This design run starts from a nanobody modelled against a single-stranded DNA-binding protein from Pseudomonadota, a member of the family that coats and protects exposed single strands of DNA. Every structure and every outcome described here is a computer's prediction; nothing has been measured at the bench. Numbering simply runs along each chain, so the nanobody's positions do not follow an antibody scheme.

Target sequence: MQKNVFIGNLARAVAVTGTGDRAVARFTLIANEYAGKDKETGKTRERSVAIQFTAFRSKAEAIAKNAMRGDQLIVDYRVENNEYEKAGEIVYGYNFILEDFVFGAPGKEKREQFSRAG

Starting nanobody: EVQLVESGGGQVETGGSLRLSCQASGSISSQRVFAWFRQRPGKEREFVATIIIKSGATTYGSSVKGRFTISRDNAKSTVYLQMNSLKPEDTAVYYCYAGRGFSRSWGQGTQVTVSS

This is the structural model for those sequences.
Amino acid sequence: MQKNVFIGNLARAVAVTGTGDRAVARFTLIANEYAGKDKETGKTRERSVAIQFTAFRSKAEAIAKNAMRGDQLIVDYRVENNEYEKAGEIVYGYNFILEDFVFGAPGKEKREQFSRAG
Amino acid sequence: EVQLVESGGGQVETGGSLRLSCQASGSISSQRVFAWFRQRPGKEREFVATIIIKSGATTYGSSVKGRFTISRDNAKSTVYLQMNSLKPEDTAVYYCYAGRGFSRSWGQGTQVTVSS
Repeated sequence: MQKNVFIGNLARAVAVTGTGDRAVARFTLIANEYAGKDKETGKTRERSVAIQFTAFRSKAEAIAKNAMRGDQLIVDYRVENNEYEKAGEIVYGYNFILEDFVFGAPGKEKREQFSRAG
Repeated sequence: EVQLVESGGGQVETGGSLRLSCQASGSISSQRVFAWFRQRPGKEREFVATIIIKSGATTYGSSVKGRFTISRDNAKSTVYLQMNSLKPEDTAVYYCYAGRGFSRSWGQGTQVTVSS
């Protein structure tokens, strides 16, 4: 039904709420994509795409424990509807639910950590 | 831990094509993700393409989208990168990557050189 993959860099450190089966973490990945060239400078323009993902249970704990700001993650996810009422109006939104993840290239901060740790 | 061996690199002229292969030591279904990364001269390793093994979902770096295609052959335990319309800026060492949770496995790399 859905075939979803996103690759991006972690925008900030991840906090988890709850533990075990009740653990939840929300985290934002940022991808920079080619958006043509600037007419005046000839330099490449980029457009950022940011998606907030929701992780549950062991995956929430794993990301919060092991991922650092700037780390690249490759995520498998599903999209779910998220409809709610705000100020008397129905808001039609989406949740991006993490199915699985792996690390891609380490970010600068983690590369420095690996160098010191050996 | 899976071992990865790349092949298919070499020298090609601008506009040409190459197909890289990545042979895995075990079933590729034991991994969650396969990907290709590259390291261009003087640059950090950068993302090129990935495939989610379970779903077959793929995505690409913006500089290669429409020109490169990642694929797999489960029976041969092999992941491929078809590179078409090659440009000098595609010159790099290309690395196969396999990921599962915190486990990351990298191949030794294969050189691709695109001449003008």

In the starting model, the binder lies across exposed strands of the target. Its CDR3 follows the target's Phe101 to Gly104 stretch: Phe102 sits among Ala62, Asn66, Phe101 and Phe103, while the side chains of Tyr97 and Arg104 hydrogen-bond to the backbone of Phe103 and Gly104. CDR2 covers a second patch, with Thr50 on Ile74, Ile52 on Val5 and Asp76, Ala57 on Lys3, Asn4 and Val5, and Thr59 on Val5. In CDR1, Arg32 forms a salt bridge with Asp100 and Val33 touches Ile74 and Val102. Framework residues help at the edges: Phe47 meets Ile7, Ser62 bonds to the backbone of Tyr34, and Glu44 pairs with Arg111. Each step below changes two residues of the incumbent, the best design so far.

Problem: Step 1 turns to the tip of CDR3. What do the mutations Arg100Gly and Gly101His do together?

Solution: The predicted effect is strongly negative, and the incumbent stays. Arg100 only grazes the target's Val102, and Gly101 lies lightly along Val102 and its neighbors Phe101 and Phe103. With the pair in place, the model finds no placement it trusts. A likely reason is size: histidine brings a ring to a spot where glycine had no side chain at all.

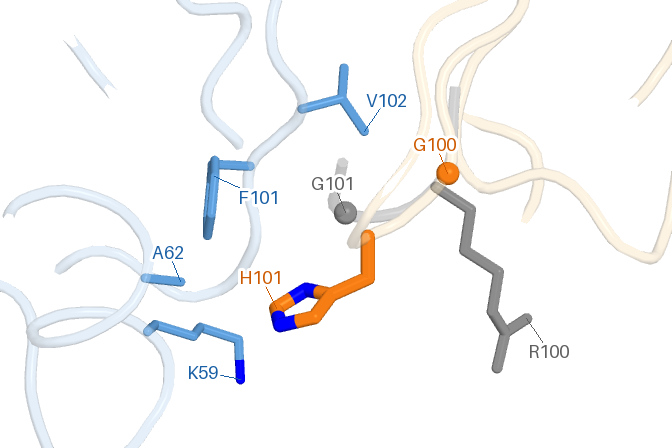
Arg100Gly and Gly101His in the binder, old side chains gray and new ones orange, near the target's Lys59, Ala62, Phe101 and Val102 in blue. Each close-up shows one of several predicted models, with close polar atoms joined by dashes; the text counts only contacts that most of the models share.

Problem: Step 2 moves to CDR1 and its edge. Can Val33Met and Ala35Tyr fill more space there?

Solution: The pair is computed to be highly unfavorable, so neither mutation is kept. Val33 rests against the target's Ile74 and Val102, and Ala35 just reaches Ile74. Both replacements are larger, and the binder loses its dependable pose. Crowding is the probable cause, though the two changes cannot be separated.

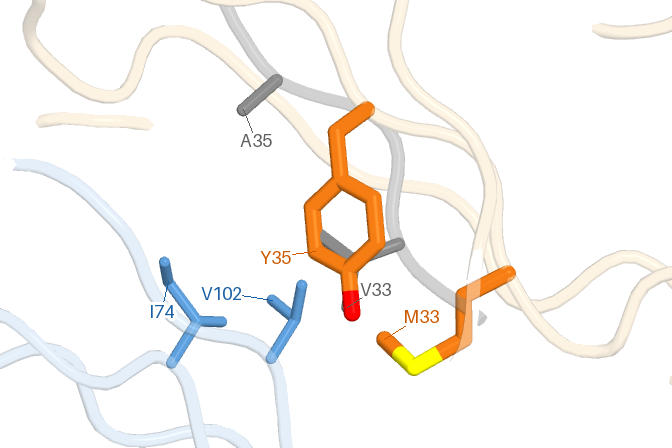
Val33Met and Ala35Tyr in the binder, beside the target's Ile74 and Val102.

Problem: Step 3 goes to CDR2. How does the interface take Thr50Asp with Ser55Gln?

Solution: This is expected to hurt a great deal, and the incumbent is unchanged. Thr50 sits on the target's Ile74, while Ser55 has only slight contact with Lys3. The double mutant cannot be placed reliably. Aspartate puts a negative charge where threonine met a greasy isoleucine, which is a plausible source of the trouble.

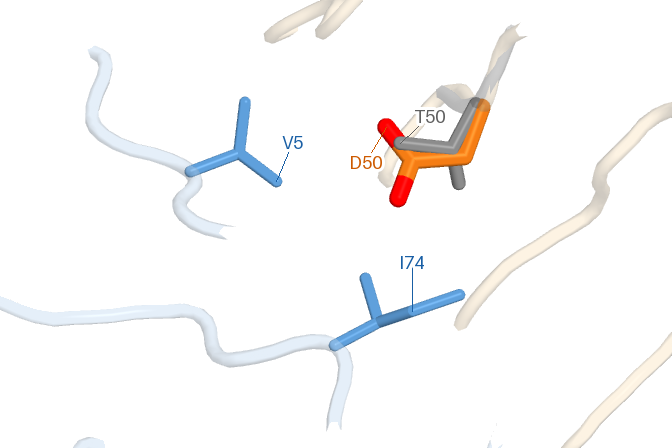
Thr50Asp in the binder, laid onto the earlier design's pose, near the target's Val5 and Ile74.

Problem: Step 4 pairs Arg32His in CDR1 with Phe102Trp in CDR3. What do these two ring-bearing replacements change?

Solution: Practically nothing: the predicted effect is neutral, and the incumbent remains. Arg32 has a salt bridge with the target's Asp100; His32 stays against Asp100 with a hydrogen bond. Trp102 keeps all of Phe102's neighbors, Ala62, Asn66, Phe101 and Phe103. One aromatic ring seems able to stand in for another here.

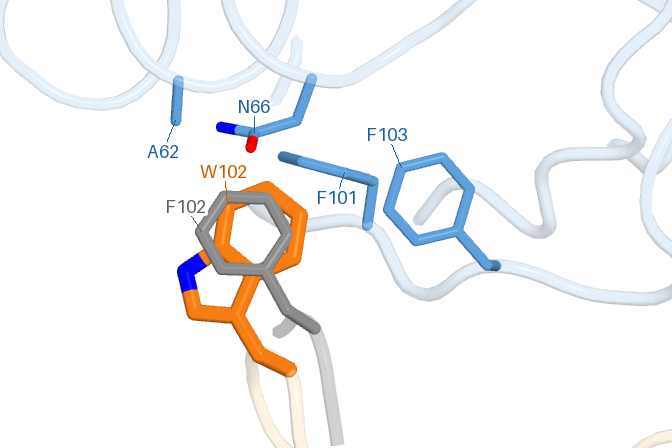
Phe102Trp in the binder, among the target's Ala62, Asn66, Phe101 and Phe103.

Problem: Step 5 joins two loops, with Thr59Lys in CDR2 and Tyr97Ser in CDR3. Does the interface accept both?

Solution: The predicted effect is negative by a wide margin, and both are dropped. Thr59 lies on the target's Val5, and the side chain of Tyr97 hydrogen-bonds to the backbone of Phe103. In the variant, no trustworthy pose emerges. Lysine's charge suits a valine poorly and serine is much smaller than tyrosine, so either change could be to blame.

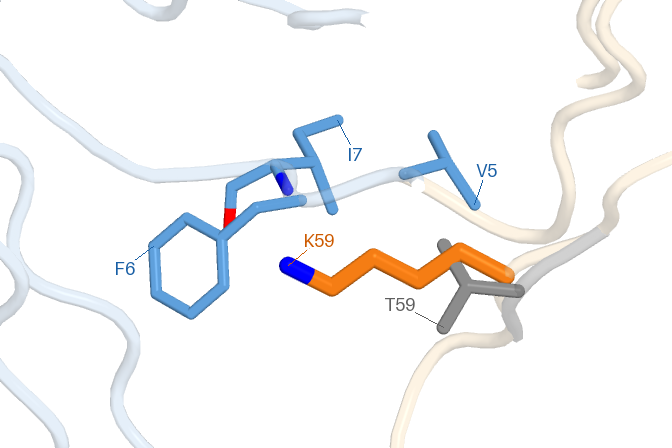
Thr59Lys in the binder, laid onto the earlier design's pose, near the target's Val5, Phe6 and Ile7.

Problem: Step 6 returns to CDR2 with Thr50Tyr and Ser55Asp. Is a large aromatic at position 50 any use?

Solution: Not according to the model, which computes the pair to be very unfavorable; the incumbent holds. Thr50's contact with the target's Ile74 and Ser55's light touch on Lys3 give way to an uncertain placement. Tyrosine may simply be too big for the space threonine fills, but Ser55Asp came along with it and might share the blame.

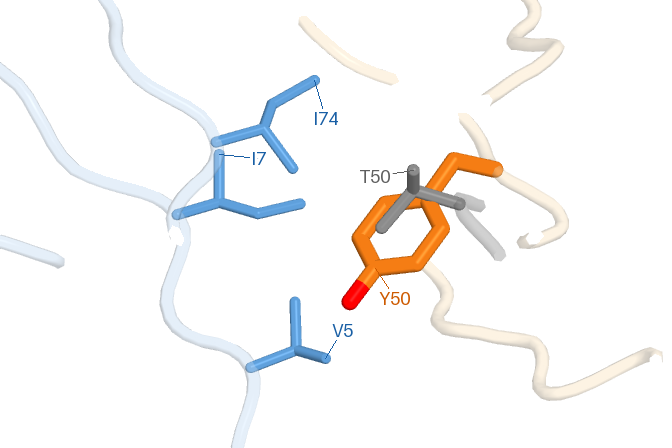
Thr50Tyr in the binder, facing the target's Val5, Ile7 and Ile74.

Problem: Step 7 trims CDR3 with Phe102Thr and Arg104Asn. What is lost when both side chains shrink?

Solution: Surprisingly little: the prediction shows no real change, and the incumbent stays. Thr102 still rests on the target's Asn66, Phe101 and Phe103 but lets go of Ala62. Asn104 merely brushes Phe103, whereas Arg104 sat against it and also hydrogen-bonded to the backbone of Gly104. The lost contacts would suggest a penalty, so they do not explain this result.

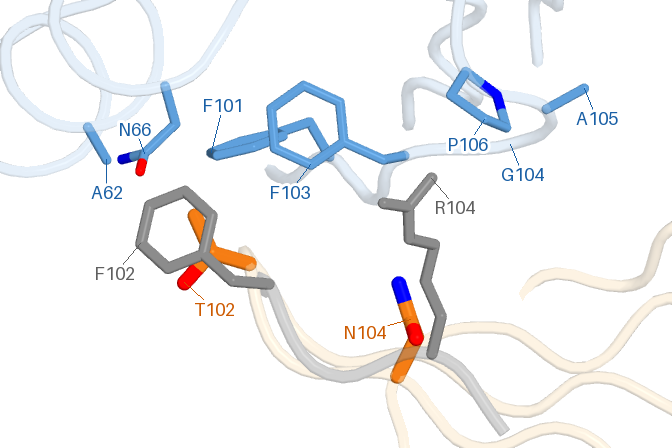
Phe102Thr and Arg104Asn in the binder, around the target's Ala62, Asn66, Phe101, Phe103, Gly104, Ala105 and Pro106.

Problem: Step 8 makes two conservative swaps, Ile52Leu in CDR2 and Tyr97Phe in CDR3. Do such small edits matter?

Solution: The predicted effect is positive, and both mutations carry forward in a new incumbent. Leu52 keeps Ile52's contacts with the target's Val5 and Asp76. Phe97 gives up the hydrogen bond to the backbone of Phe103 and rests on Val102 instead, a sensible match of two nonpolar side chains. Elsewhere, the backbone of Gly101 now bonds with that of Phe103, while Phe37 loses Gly104 and Thr50 loses Ile74. The gain belongs to the pair.

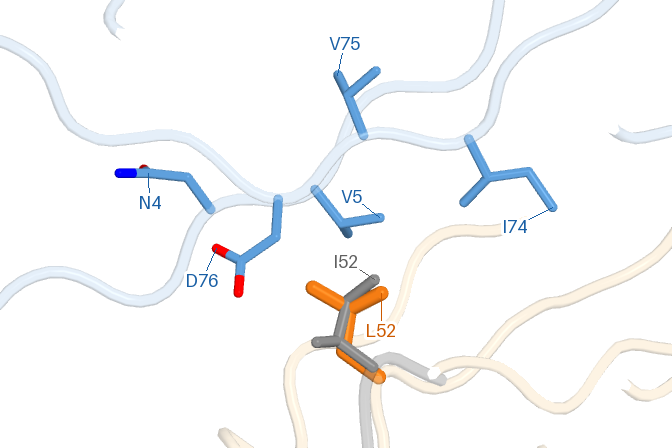
Ile52Leu in the binder, near the target's Asn4, Val5, Ile74, Val75 and Asp76.

Problem: Step 9 tries Arg32Asp in CDR1 and Ala57Ser in CDR2. Can position 32 change its charge?

Solution: The pair is expected to hurt badly, and the incumbent is kept. Arg32 forms a salt bridge with the target's Asp100, and Ala57 lies on Lys3 and Val5. The variant has no reliable pose. Aspartate facing aspartate should repel, which probably contributes, although the part played by Ala57Ser is unknown.

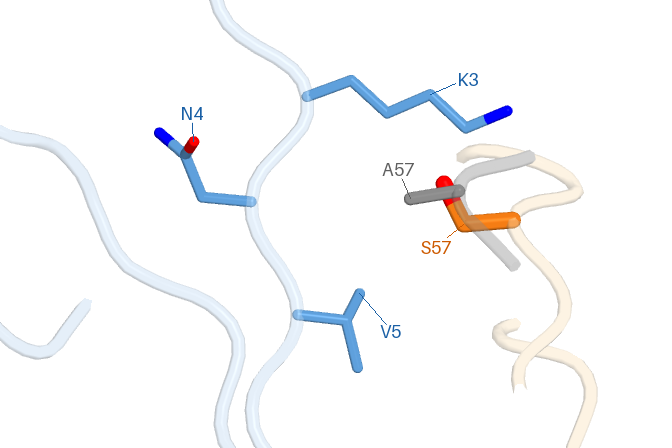
Ala57Ser in the binder, near the target's Lys3, Asn4 and Val5.

Problem: Step 10 combines Leu52Trp with Ala57Ser, both in CDR2. Is there room for a tryptophan?

Solution: The predicted effect is severely negative, so Leu52 and Ala57 remain. Leu52 fits against the target's Val5 and Asp76, with Ala57 nearby on Lys3 and Val5. After the change, the model cannot settle on a pose. Tryptophan's bulk is the likelier obstacle, but this second failure including Ala57Ser leaves serine under suspicion too.

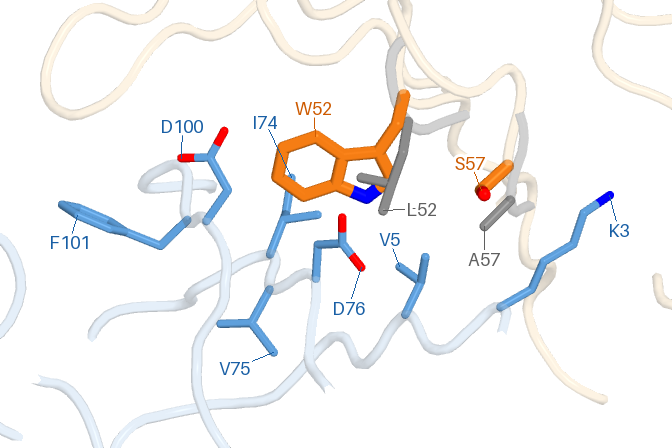
Leu52Trp and Ala57Ser in the binder, near the target's Lys3, Val5, Ile74, Val75, Asp76, Asp100 and Phe101.

Problem: Step 11 tests Thr59Tyr in CDR2 with Gly99Asn in CDR3. Can both loops carry more side chain?

Solution: The computed answer is no, with a large unfavorable effect, and the incumbent stands. Thr59 covers the target's Val5, and Gly99 passes close to Val102 with little contact. Neither replacement can be assigned dependable contacts. Both add bulk where the existing residues are compact, which may be what upsets the fit.

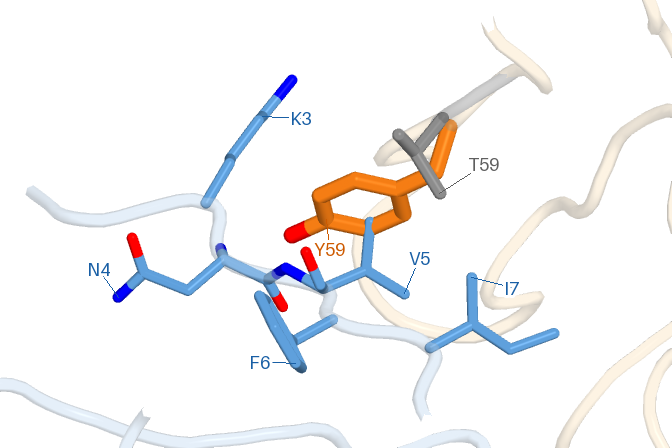
Thr59Tyr in the binder, laid onto the earlier design's pose, near the target's Lys3, Asn4, Val5, Phe6 and Ile7.

Problem: Step 12 puts Arg32Glu in CDR1 alongside Gly99Ala in CDR3. Does a longer acid fare differently at position 32?

Solution: It does not: the pair is expected to hurt strongly, and the incumbent survives. Arg32's salt bridge with the target's Asp100 is gone, and so is a confident pose. Glutamate, like aspartate before it, would set two negative charges near each other. Gly99Ala adds only a methyl group beside Val102, but its share cannot be ruled out.

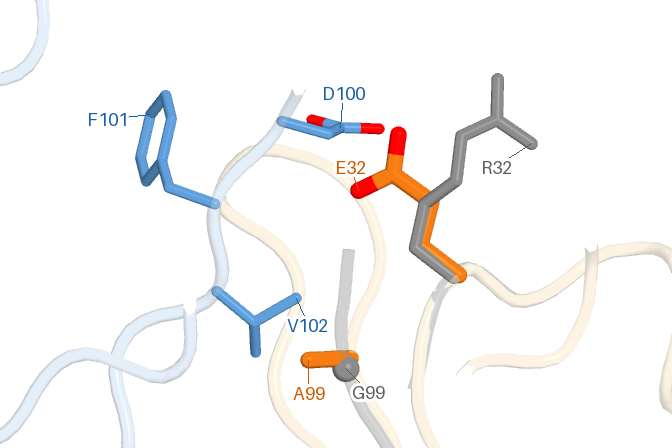
Arg32Glu and Gly99Ala in the binder, laid onto the earlier design's pose, near the target's Asp100, Phe101 and Val102.

Problem: Step 13 revisits the end of CDR3 with Phe102Ile and Arg104Asn. How does a branched, greasy side chain do at position 102?

Solution: The pair is computed to be favorable, and both mutations enter the new incumbent. Ile102 keeps Phe102's contacts with the target's Asn66, Phe101 and Phe103, losing only Ala62. Arg104 sat on Phe103 and bonded to the backbone of Gly104; the side chain of Asn104 bonds to the backbone of Phe103 instead. Isoleucine's nonpolar surface suits the phenylalanines, though the credit is shared with Asn104.

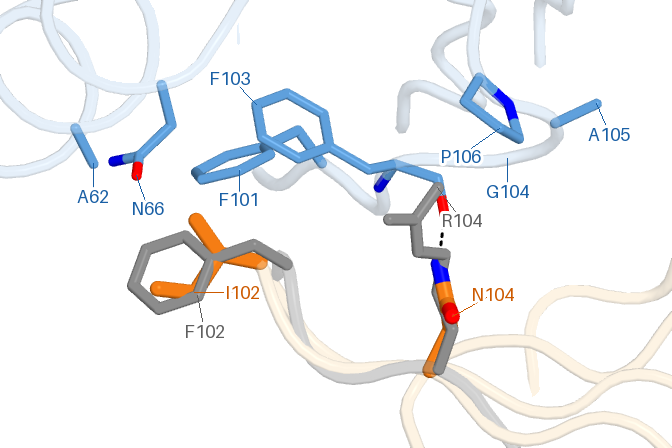
Phe102Ile and Arg104Asn in the binder, around the target's Ala62, Asn66, Phe101, Phe103, Gly104, Ala105 and Pro106.

Problem: Step 14 cuts back CDR1 with Arg32Gly and Val33Ala. What happens when both side chains are pared down?

Solution: The predicted effect is positive, and the incumbent now carries both. On paper this looks like a loss: the salt bridge with the target's Asp100 disappears, and Val33's contacts with Ile74 and Val102 shrink to a faint touch of Ala33 on Val102. Gly32 also just reaches Val102. Thr50 regains Ile74, while Ser62 loses Glu33. These contacts do not account for the improvement.

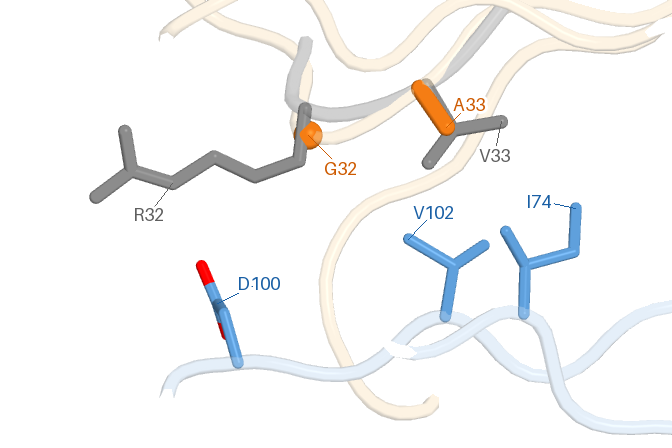
Arg32Gly and Val33Ala in the binder, near the target's Ile74, Asp100 and Val102.

Problem: Step 15 tries Thr50Ser in CDR2 and Gly101Asn in CDR3. Are these modest polar changes tolerated?

Solution: They are expected to hurt a lot, so the incumbent stays. Ser50 has only light contact with the target's Ile7 and Ile74, where Thr50 sat firmly on Ile74. Asn101 keeps the backbone hydrogen bonds with Phe101 and Phe103 and adds contact with Phe101. Thr59 gains Ile7, but Ala57 loses Lys3 and Val5, and Ser62 loses its bond to the backbone of Tyr34. The weakened CDR2 side may explain the drop.

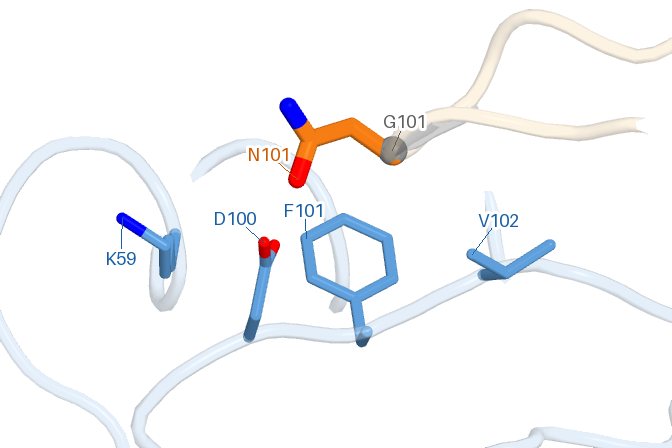
Gly101Asn in the binder, near the target's Lys59, Asp100, Phe101 and Val102.

Problem: Step 16 swaps two nonpolar anchors, with Leu52His in CDR2 and Ile102Ala in CDR3. Can the binder manage without them?

Solution: The predicted effect is heavily negative, and both anchors are retained. The binder shifts to a different pose. Leu52 had covered the target's Val5 and Asp76, but His52 lies on Ile74; Ile102 had held Asn66, Phe101 and Phe103, but Ala102 only skims Asn66. The loss of nonpolar surface probably matters, without showing which mutation matters more.

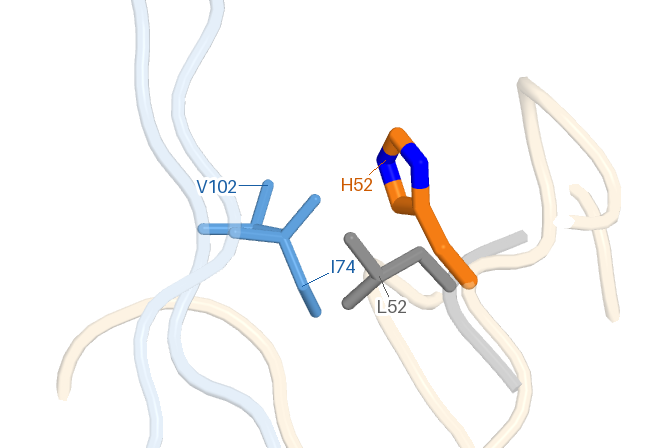
Leu52His in the binder, with the old binder laid onto the new pose, near the target's Ile74 and Val102.

Problem: Step 17 places Ala57Asp in CDR2, close to a target lysine, and Arg100Tyr in CDR3. Does the added charge pay?

Solution: The pair is computed to be deeply unfavorable, and the incumbent is unchanged. Asp57 does gain a salt bridge with the target's Lys3, but it gives up Ala57's contact with Val5. Tyr100 grazes Phe101 and Val102 much as Arg100 did. Losing the nonpolar contact may cost something, yet the listed contacts do not fully explain so large a drop.

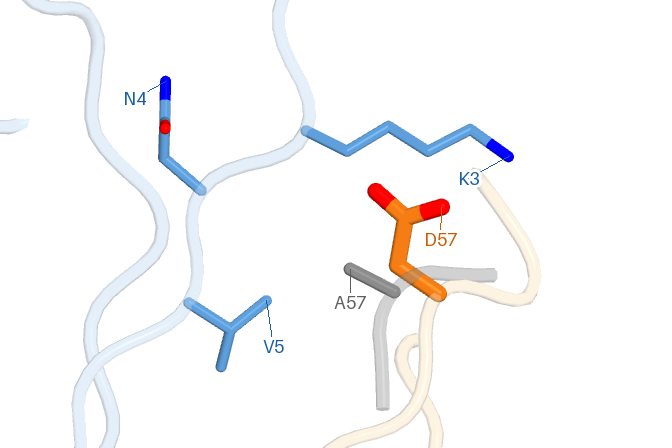
Ala57Asp in the binder, near the target's Lys3, Asn4 and Val5.

Problem: Step 18 introduces Ala57Pro in CDR2 and Gly101Thr in CDR3. Can these two loop positions accept a new shape?

Solution: The predicted effect is again sharply negative, and neither mutation is adopted. Ala57 rests on the target's Lys3 and Val5, while Gly101 makes backbone hydrogen bonds with Phe101 and Phe103. The variant's position on the target becomes uncertain. Proline's rigidity and threonine's extra bulk are both reasonable suspects.

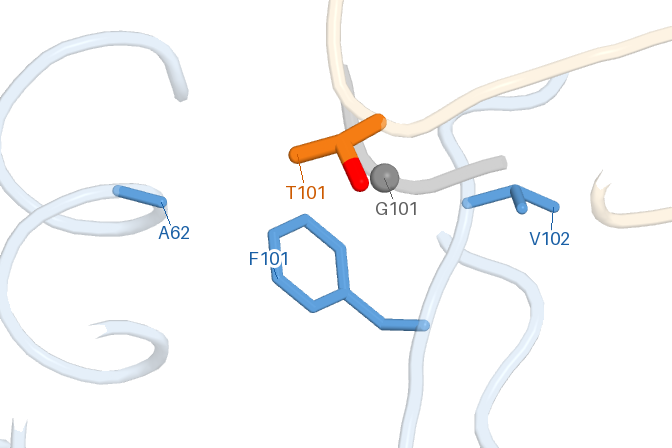
Gly101Thr in the binder, near the target's Ala62, Phe101 and Val102.

Problem: Step 19 combines Thr59Asp in CDR2 with Gly99Tyr in CDR3. What do a charge and a large ring do at these sites?

Solution: Together they are expected to hurt severely, so the incumbent stands. Thr59's contact with the target's Val5 and Gly99's slight one with Val102 have no dependable replacement in the model. A charge against valine and a bulky ring in place of glycine are both poor matches on chemical grounds.

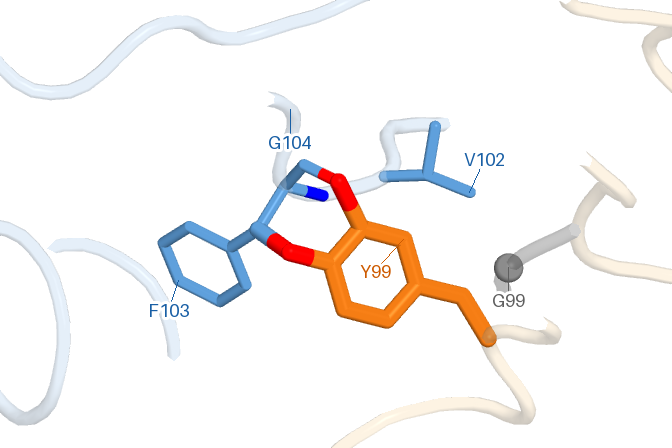
Gly99Tyr in the binder, near the target's Val102, Phe103 and Gly104.

The last incumbent is therefore the design from step 14, the best of the run, with a large predicted improvement over the start. It carries Arg32Gly, Val33Ala, Ile52Leu, Tyr97Phe, Phe102Ile and Arg104Asn.

Final nanobody: EVQLVESGGGQVETGGSLRLSCQASGSISSQGAFAWFRQRPGKEREFVATILIKSGATTYGSSVKGRFTISRDNAKSTVYLQMNSLKPEDTAVYYCFAGRGISNSWGQGTQVTVSS

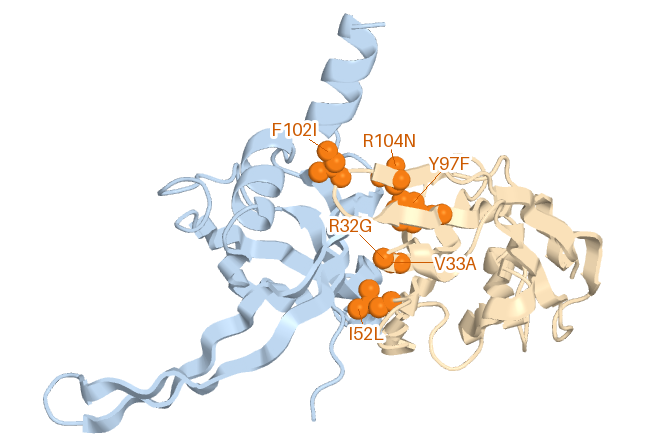
The whole final complex, target in pale blue and binder in pale orange, with the side chains that differ from the start shown as orange spheres.

What does this target want from a binder? The predictions favor a compact, mostly nonpolar CDR2 over the target's Val5 and Ile74. Threonine serves at positions 50 and 59, leucine at 52 and alanine at 57; every replacement tried at 50, 57 and 59 came in a losing pair, as did tryptophan and histidine at 52. Even a new salt bridge with Lys3 did not rescue position 57.

In CDR3, the predictions favor a side chain at 102 that can rest on Phe101 and Phe103. Isoleucine was part of a gain, tryptophan and threonine were roughly neutral, and alanine was in a losing pair. Phenylalanine suits 97, next to Val102, and asparagine at 104 can reach the backbone of Phe103. Glycine looks best left alone at 99 and 101, where every larger residue tried was in a losing pair; at 101 its backbone bonds with the target strand.

In CDR1, small residues at 32 and 33 were favored together, for reasons the contacts leave open. The salt bridge with Asp100 appears dispensable, but acids at 32 are best avoided. Because mutations always came in pairs, these lessons are leads for testing one change at a time, not settled rules.